# Mutating an antibody Fv against a DUF4326 protein

The target is a DUF4326 domain-containing protein from Mycobacteriaceae.

Target sequence: MPERIQRKRTAGWRMPEDTIYVGRPTKWGNPLFVVGGTVCGRPWSAVREQPLRVGVRRVGDEVAYSCHAPAHLAIEHAVDLFRTYCNVERRDYPDEFAKWLTPLRGHDLACWCSLDAPCHADVLLELANG

Starting Fv, with the heavy and light chains each numbered sequentially: VH: QVQLQESGPGLVKPSQTLSLTCTVSGGSSSISDYFWSWIRQPPGKGLEWIGVIASLDNTLYSPSLKSRVSISWDTSKNQFSLKLSSVTPADTAVYYCARLIIEEYDSDLDYWGQGTMVTVSS VL: QSALTQPPSVSGTPGQSVTISCAGANNDYFAYFSVSWYQQLPGTAPKLMIYKNNERPSGIPDRFSGSKSGNTASLTISGLQAEDEADYYCASIDFNDNVVFGTGTKLTVL

Predicted complex (target, then binder):
Amino acid sequence: MPERIQRKRTAGWRMPEDTIYVGRPTKWGNPLFVVGGTVCGRPWSAVREQPLRVGVRRVGDEVAYSCHAPAHLAIEHAVDLFRTYCNVERRDYPDEFAKWLTPLRGHDLACWCSLDAPCHADVLLELANG
Amino acid sequence: QVQLQESGPGLVKPSQTLSLTCTVSGGSSSISDYFWSWIRQPPGKGLEWIGVIASLDNTLYSPSLKSRVSISWDTSKNQFSLKLSSVTPADTAVYYCARLIIEEYDSDLDYWGQGTMVTVSS
Amino acid sequence: QSALTQPPSVSGTPGQSVTISCAGANNDYFAYFSVSWYQQLPGTAPKLMIYKNNERPSGIPDRFSGSKSGNTASLTISGLQAEDEADYYCASIDFNDNVVFGTGTKLTVL
Repeated sequence: MPERIQRKRTAGWRMPEDTIYVGRPTKWGNPLFVVGGTVCGRPWSAVREQPLRVGVRRVGDEVAYSCHAPAHLAIEHAVDLFRTYCNVERRDYPDEFAKWLTPLRGHDLACWCSLDAPCHADVLLELANG
Repeated sequence: QVQLQESGPGLVKPSQTLSLTCTVSGGSSSISDYFWSWIRQPPGKGLEWIGVIASLDNTLYSPSLKSRVSISWDTSKNQFSLKLSSVTPADTAVYYCARLIIEEYDSDLDYWGQGTMVTVSS
Repeated sequence: QSALTQPPSVSGTPGQSVTISCAGANNDYFAYFSVSWYQQLPGTAPKLMIYKNNERPSGIPDRFSGSKSGNTASLTISGLQAEDEADYYCASIDFNDNVVFGTGTKLTVL
């Protein structure tokens, strides 16, 4: 069963076999940023042009960010937004979404996030293998 | 102990393709475990990022160079390469390869090659 | 993307502290992403001095320190030594994960 792997910067760490890194700058990275992880009071206009890198889709389509939470809840919210974006892309661009997602099927997925924290890689695992 | 070394021709004629290779040695990790970048520095000027390869299908290029640049791997030789097409004298620079780390909110270039001078002249 | 803005030059005398600034005036991404700093001795490749705003790689003296607040970052060199004379660059990433370098600062030790 495919699982999430935590990538590390420590000496001697190496990527397990058949693992795909899905963080930025790859096309599977979560482009949804959370600023001020304890309180969201930032004008969402400052993040409006943050692109989601999915295939040939238009970069810079608006995604509203709203966060007023401690850091761990803000991270969870960013993952929920990533899930919502994926569901919309699958609904509206199913062939392009499938092509983007298919390379991940059956592979463990790596990112920098702690295994105890929510991560967009969990969303990718679910969608690719579900 | 990771070491990077650039190689390739030092002189390229205008309109030709500049082609450089970076050989990665030392360390316990393969080239496929990290991200690899090219950076250039025109004489007497600042550093300019060219692009990065994170895997065979995941490359990212500076918008100003994207139409002319490609970066590729050769995992069997632990090397990655830069091709820059249609060069002009403005592409004259020292070219560096470097290892790029991108985390959630952090980035750095922790190992660099020594650089190789490429002159574009007729 | 516009380069991060640094002063073209700074100078100091041995033993002084000097500070090199790095600003992202029209670069909204700089408020979100950390800065790294590079020393380039004459005729050599850049060397990583500071990453994650204020962390030093192994082997970098603790007289090199960094800070970042909002859209402005600083590299501080205390106990200035003659061998610190070099060019210094800051760097970060933008919202598209493009690496963006600062304009560079020449440090002269008088």

All structures and binding effects here are computed predictions, presumably sensible but not measured.

## 1. Heavy Asp108 to Glu

Mutating heavy Asp108 to Glu in CDR-H3 is predicted to boost binding, and this variant becomes the working design. Both acids form a salt bridge with target Arg9, but the pose shifts: light Tyr32 gains contact with target Phe33, while light Tyr51 leaves target Arg9. The longer side chain may let the charge pair hold in a better overall orientation.

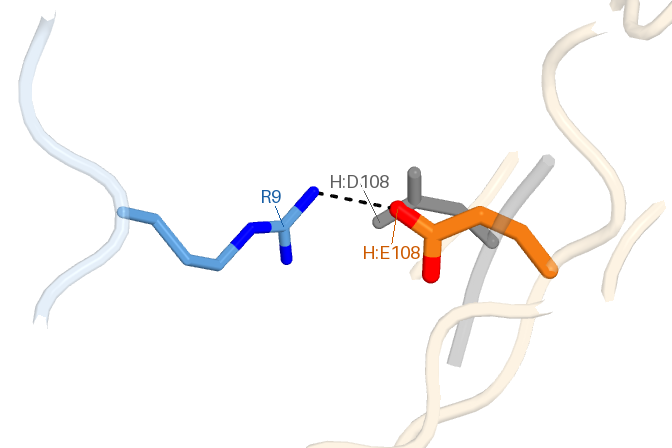
Heavy Asp108 to Glu, with the old side chain in gray, the new one in orange and target Arg9 in blue. In every panel, a dashed line is a polar contact in that particular model; the text counts only contacts that most of the models share.

## 2. Heavy Phe35 to Leu and Ile102 to His

Combining heavy Phe35 to Leu in CDR-H1 with heavy Ile102 to His in CDR-H3 outperforms the working design in silico, and both are kept. The phenylalanine lies against target Arg7, Tyr21 and Pro25, whereas leucine touches only Pro25. Histidine preserves isoleucine's packing against target Arg24 and Pro25 and its backbone hydrogen bond to Trp112, adding hydrogen bonds to target Tyr21 and the Arg24 backbone.

The pose also shifts, bringing heavy Asp33 against target Met15 and heavy Leu56 against target Ile20 and Trp28. Either mutation could be behind the gain.

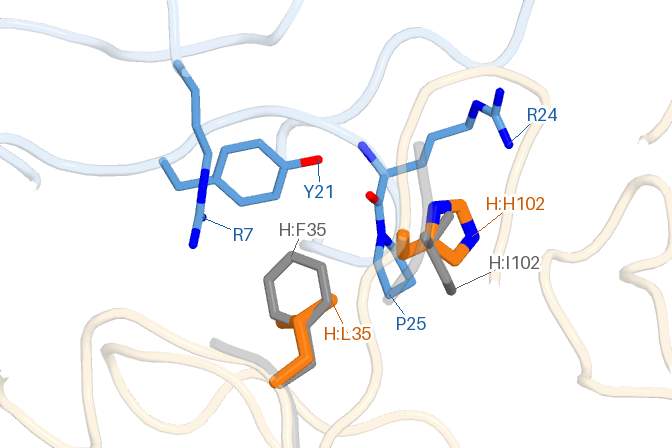
Heavy Phe35 to Leu and Ile102 to His, with target Arg7, Tyr21, Arg24 and Pro25.

## 3. Heavy Asp33 to Gln and Asn58 to His

Heavy Asp33 to Gln in CDR-H1, together with heavy Asn58 to His in CDR-H2, is predicted to diminish binding, so neither is kept. Both positions retain their partners, and each adds a hydrogen bond to the target backbone, glutamine at Pro16 and histidine at Pro25. Heavy Ile101 loses contact with target Arg9. Removing an acid near an arginine-rich surface may outweigh the new bonds, though histidine could equally be responsible.

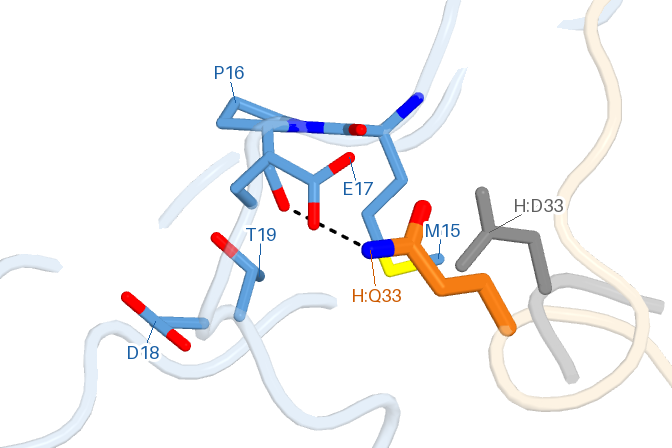
Heavy Asp33 to Gln, with target Met15, Pro16, Glu17, Asp18 and Thr19.

## 4. Heavy Leu56 to Gly

Changing heavy Leu56 to Gly in CDR-H2 leaves predicted binding about the same, and the working design keeps leucine. Packing against target Ile20 and Trp28 disappears with the side chain. Elsewhere, heavy Asn58 settles against target Lys27 and heavy Ile101 leaves target Arg9. The leucine's hydrophobic contacts appear dispensable.

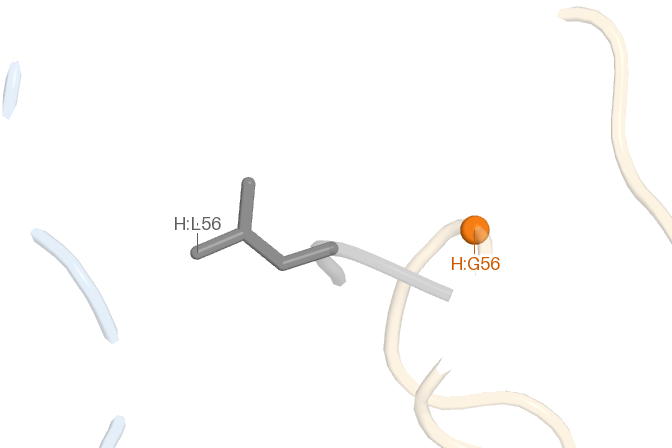
Heavy Leu56 to Gly, with the old binder overlaid on the new pose and no target residue near enough to draw.

## 5. Heavy Glu103 to Asp

The CDR-H3 variant heavy Glu103 to Asp underperforms in silico and is dropped. Aspartate still pairs with target Arg9 and rests against target Trp112. Heavy Ile101 loses its contact with that arginine, but this also happens without penalty in variant 4. The contacts therefore explain little, although the shorter acid may reach its partners with poorer geometry.

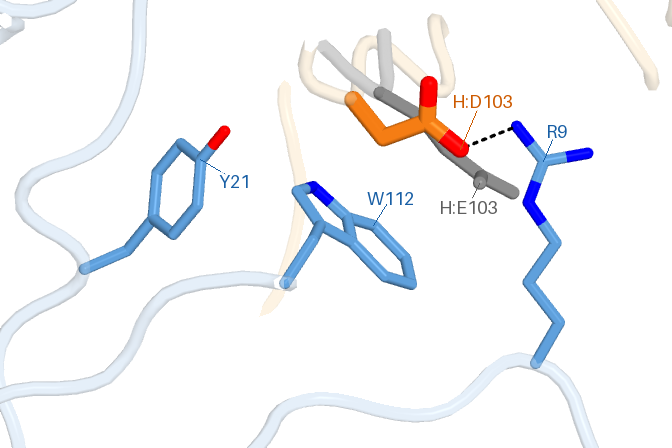
Heavy Glu103 to Asp, with target Arg9, Tyr21 and Trp112.

## 6. Light Asn96 to Thr and Asp97 to Leu

In CDR-L3, light Asn96 to Thr plus light Asp97 to Leu is predicted to diminish binding, and the pair is set aside. Asparagine has no consistent partner, and threonine only grazes target Arg53 and Val56. Leucine stays against target Arg24 and Pro25 but cannot form aspartate's salt bridge to Arg24. Heavy Ser28 gains a backbone hydrogen bond to target Arg14. Losing aspartate's particular fit is a plausible cost, though the two mutations are not separated here.

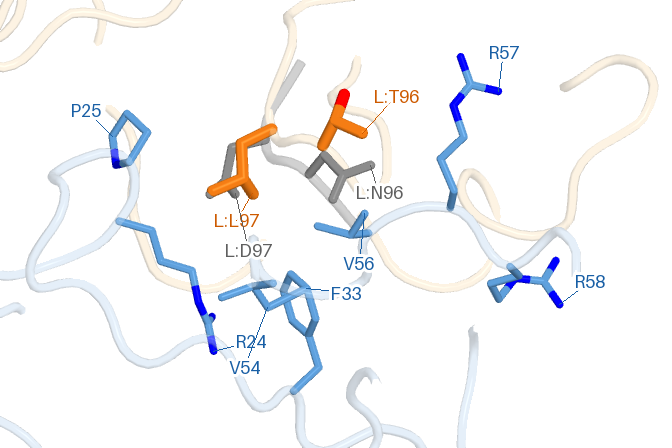
Light Asn96 to Thr and Asp97 to Leu, with target residues including Arg24, Pro25, Phe33 and Val56.

## 7. Heavy Tyr105 to Phe

With heavy Tyr105 to Phe in CDR-H3, the Fv underperforms in silico, so tyrosine stays. The ring still lies against target Phe33 and Val34 and now also meets Val35. Without the hydroxyl, however, the hydrogen bond to the target Val34 backbone is gone. That bond seems to be worth more than the added hydrophobic contact.

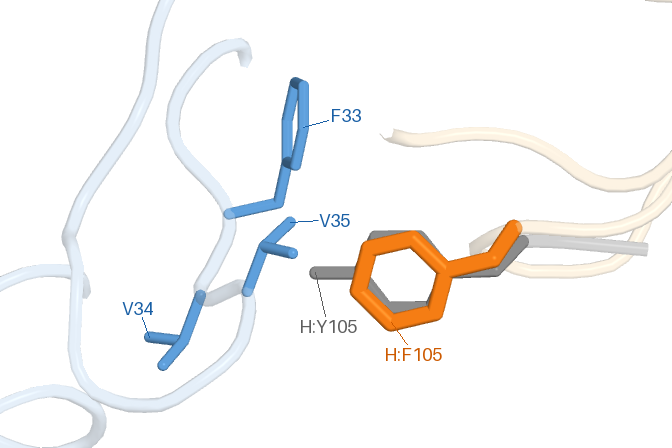
Heavy Tyr105 to Phe, with target Phe33, Val34 and Val35.

## 8. Light Asp97 to Glu

Light Asp97 to Glu is predicted to diminish binding sharply and is not adopted. Glutamate keeps both the salt bridge to target Arg24 and the packing against target Arg24 and Pro25, so the contacts do not account for the drop. Charge alone is apparently insufficient here, and the extra methylene may be hard to accommodate.

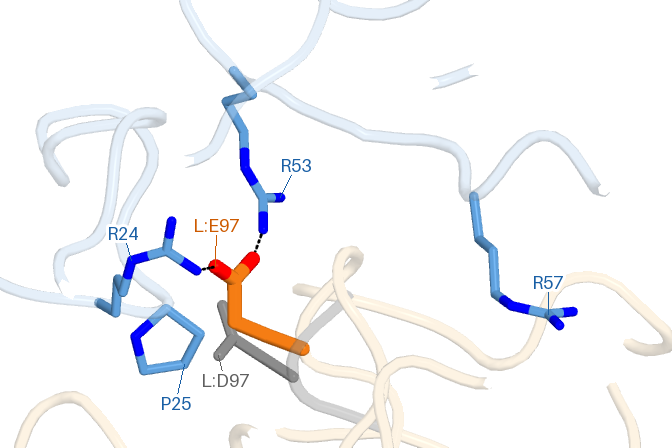
Light Asp97 to Glu, with target Arg24, Pro25, Arg53 and Arg57.

## 9. Heavy Ala54 to Thr and light Phe33 to Asp

Pairing heavy Ala54 to Thr in CDR-H2 with light Phe33 to Asp in CDR-L1 underperforms by a wide margin in silico, and both are discarded. Threonine sits against target Thr26, which alanine only brushes. The light-chain phenylalanine contacts the target's own Phe33, whereas aspartate finds no lasting partner.

Heavy Leu56 also loses target Trp28, heavy Ile101 loses target Arg9, and heavy Glu104 loses its backbone hydrogen bond to target Arg24. Replacing an aromatic ring with a charge beside a hydrophobic patch is a likely cause, but threonine may contribute.

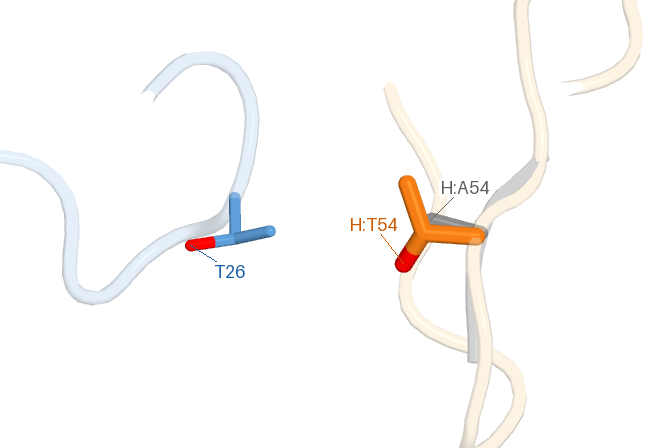
Heavy Ala54 to Thr, with target Thr26.

## 10. Heavy Glu104 to Trp

Mutating heavy Glu104 to Trp in CDR-H3 is predicted to diminish binding, leaving the working design as it is. Glutamate holds target Arg24 through a salt bridge and a backbone hydrogen bond, while tryptophan instead leans on target Trp112 and Cys113. In the shifted pose, heavy Glu103 packs against target Arg9 and light Phe95 makes a backbone hydrogen bond to target Arg24. These gains apparently fail to replace the acid's interactions.

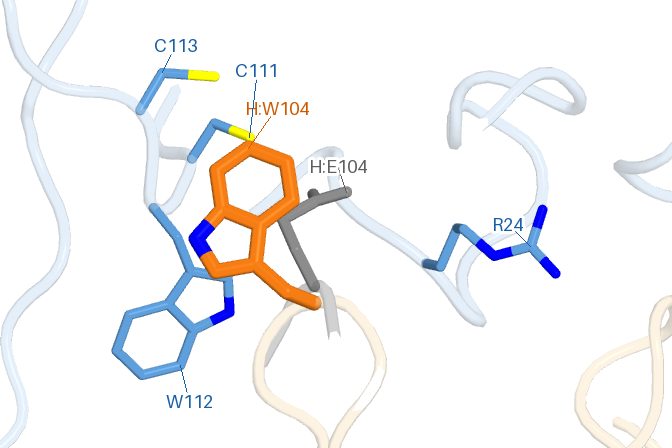
Heavy Glu104 to Trp, with target Arg24, Cys111, Trp112 and Cys113.

## 11. Heavy Ser55 to Gln, Leu56 to Gly and Asn58 to Ser

The CDR-H2 variant carrying heavy Ser55 to Gln, Leu56 to Gly and Asn58 to Ser outperforms in silico and becomes the working design. Glutamine reaches target Tyr21 from a position that previously had no stable contact. Glycine trades packing against target Ile20 and Trp28 for a backbone hydrogen bond to target Lys27. Heavy Ser58, like asparagine, touches target Thr26 and bonds to the Lys27 backbone. Heavy Ser28 also gains a backbone hydrogen bond to target Arg14.

Since the glycine alone is neutral in variant 4, the gain probably needs one or both of the other mutations, perhaps helped by a more flexible loop.

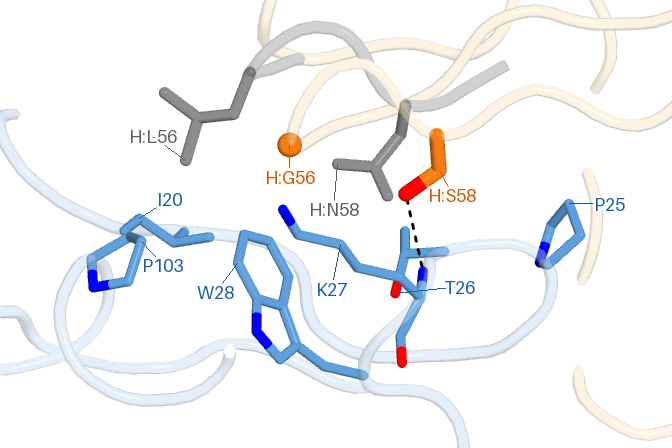
Heavy Leu56 to Gly and Asn58 to Ser, with target residues including Ile20, Thr26, Lys27 and Trp28.

## 12. Heavy Ala54 to Gly, His102 to Thr and Tyr105 to Phe

Together, heavy Ala54 to Gly, His102 to Thr and Tyr105 to Phe are predicted to diminish binding, and none is carried forward. Glycine gives up a faint contact with target Thr26. Threonine keeps the backbone hydrogen bonds to target Tyr21 and Trp112 and still touches Pro25, but no longer engages target Arg24. Phenylalanine again lacks the bond to target Val34, and heavy Ile101 leaves target Trp112. Variant 7 suggests that the missing hydroxyl explains at least part of the decline.

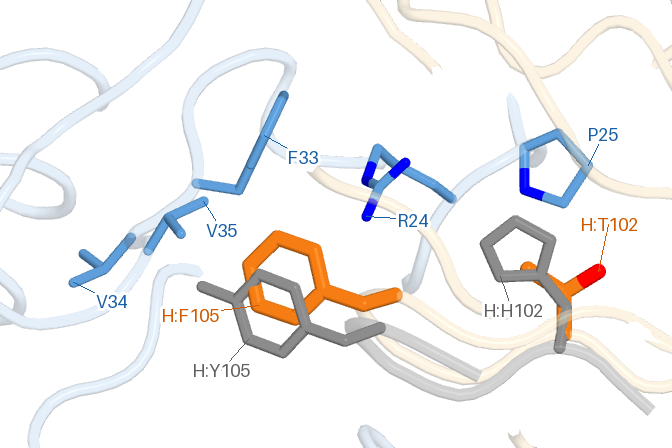
Heavy His102 to Thr and Tyr105 to Phe, with target Arg24, Pro25, Phe33, Val34 and Val35.

## 13. Heavy His102 to Ile

Reverting heavy His102 to Ile roughly matches the working design in silico, and histidine is retained. Isoleucine keeps target Pro25 and the backbone hydrogen bond to Trp112, but loses target Tyr21 and Arg24. Elsewhere, heavy Leu60 meets target Pro25 and light Asn96 bonds to target Arg42, while heavy Ile101 leaves target Trp112 and light Tyr51 leaves target Arg9.

Histidine's extra bonds thus seem replaceable. This hints that heavy Leu35 matters more in variant 2, although CDR-H2 has since changed.

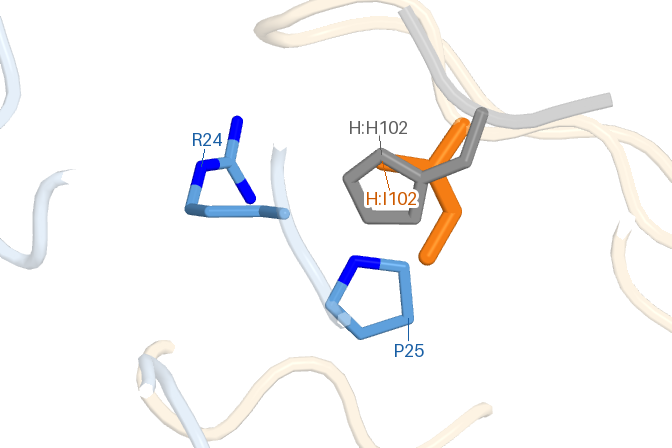
Heavy His102 to Ile, with target Arg24 and Pro25.

## 14. Heavy Ser28 to Gly

Heavy Ser28 to Gly in CDR-H1 makes little difference to predicted binding, and serine stays. Both residues hydrogen-bond to target Arg14 through the backbone, which probably explains why the side chain can go.

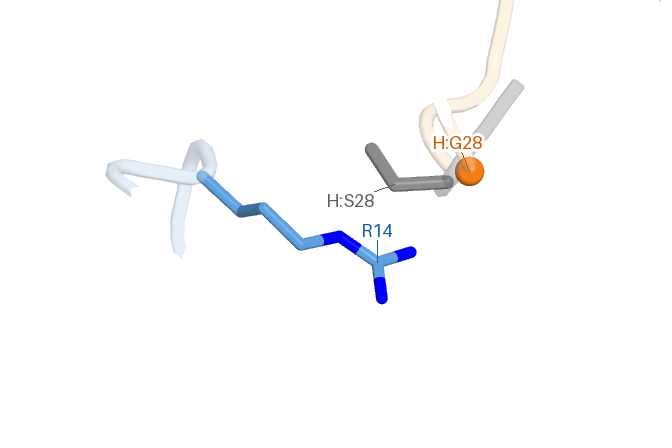
Heavy Ser28 to Gly, with target Arg14.

## The resulting design and what the predictions favor

The best design is variant 11, which far outperforms the starting Fv in silico. It carries heavy Phe35 to Leu, Ser55 to Gln, Leu56 to Gly, Asn58 to Ser, Ile102 to His and Asp108 to Glu, with the light chain unchanged.

Final sequence: VH: QVQLQESGPGLVKPSQTLSLTCTVSGGSSSISDYLWSWIRQPPGKGLEWIGVIAQGDSTLYSPSLKSRVSISWDTSKNQFSLKLSSVTPADTAVYYCARLIHEEYDSELDYWGQGTMVTVSS VL: QSALTQPPSVSGTPGQSVTISCAGANNDYFAYFSVSWYQQLPGTAPKLMIYKNNERPSGIPDRFSGSKSGNTASLTISGLQAEDEADYYCASIDFNDNVVFGTGTKLTVL

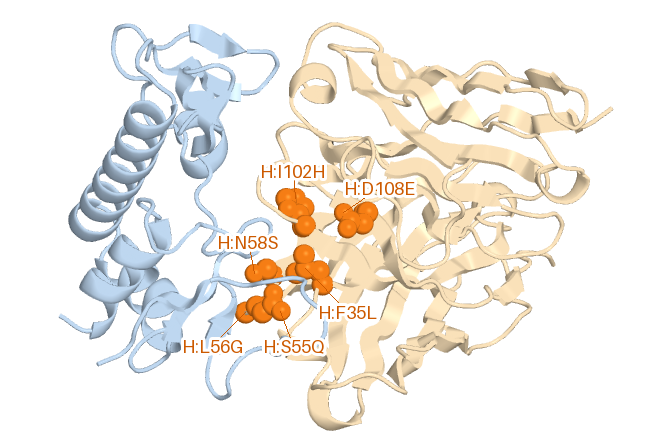
The final complex, with the target in pale blue, the Fv in pale orange and side chains that differ from the start as orange spheres.

The predictions favor acids of the appropriate length facing the target's arginines. Glutamate is preferred to aspartate at heavy 103 and 108, opposite target Arg9, while heavy Glu104 and the shorter light Asp97 suit target Arg24. The hydrophobic strand from target Phe33 to Val35 is met by aromatics: light Tyr32, Phe33 and Phe95, and heavy Tyr105, whose hydroxyl reaches the target backbone.

Around target Tyr21 and Pro25 to Lys27, the favored combinations include heavy Leu35 and a CDR-H2 with Gln55, Gly56 and Ser58. Heavy 102 accepts histidine or isoleucine, and heavy 28 serine or glycine. The predictions argue against removing the acids at target Arg24, lengthening light Asp97, shortening heavy Glu103 or stripping the hydroxyl from heavy Tyr105, and, less certainly, against putting a charge in place of light Phe33.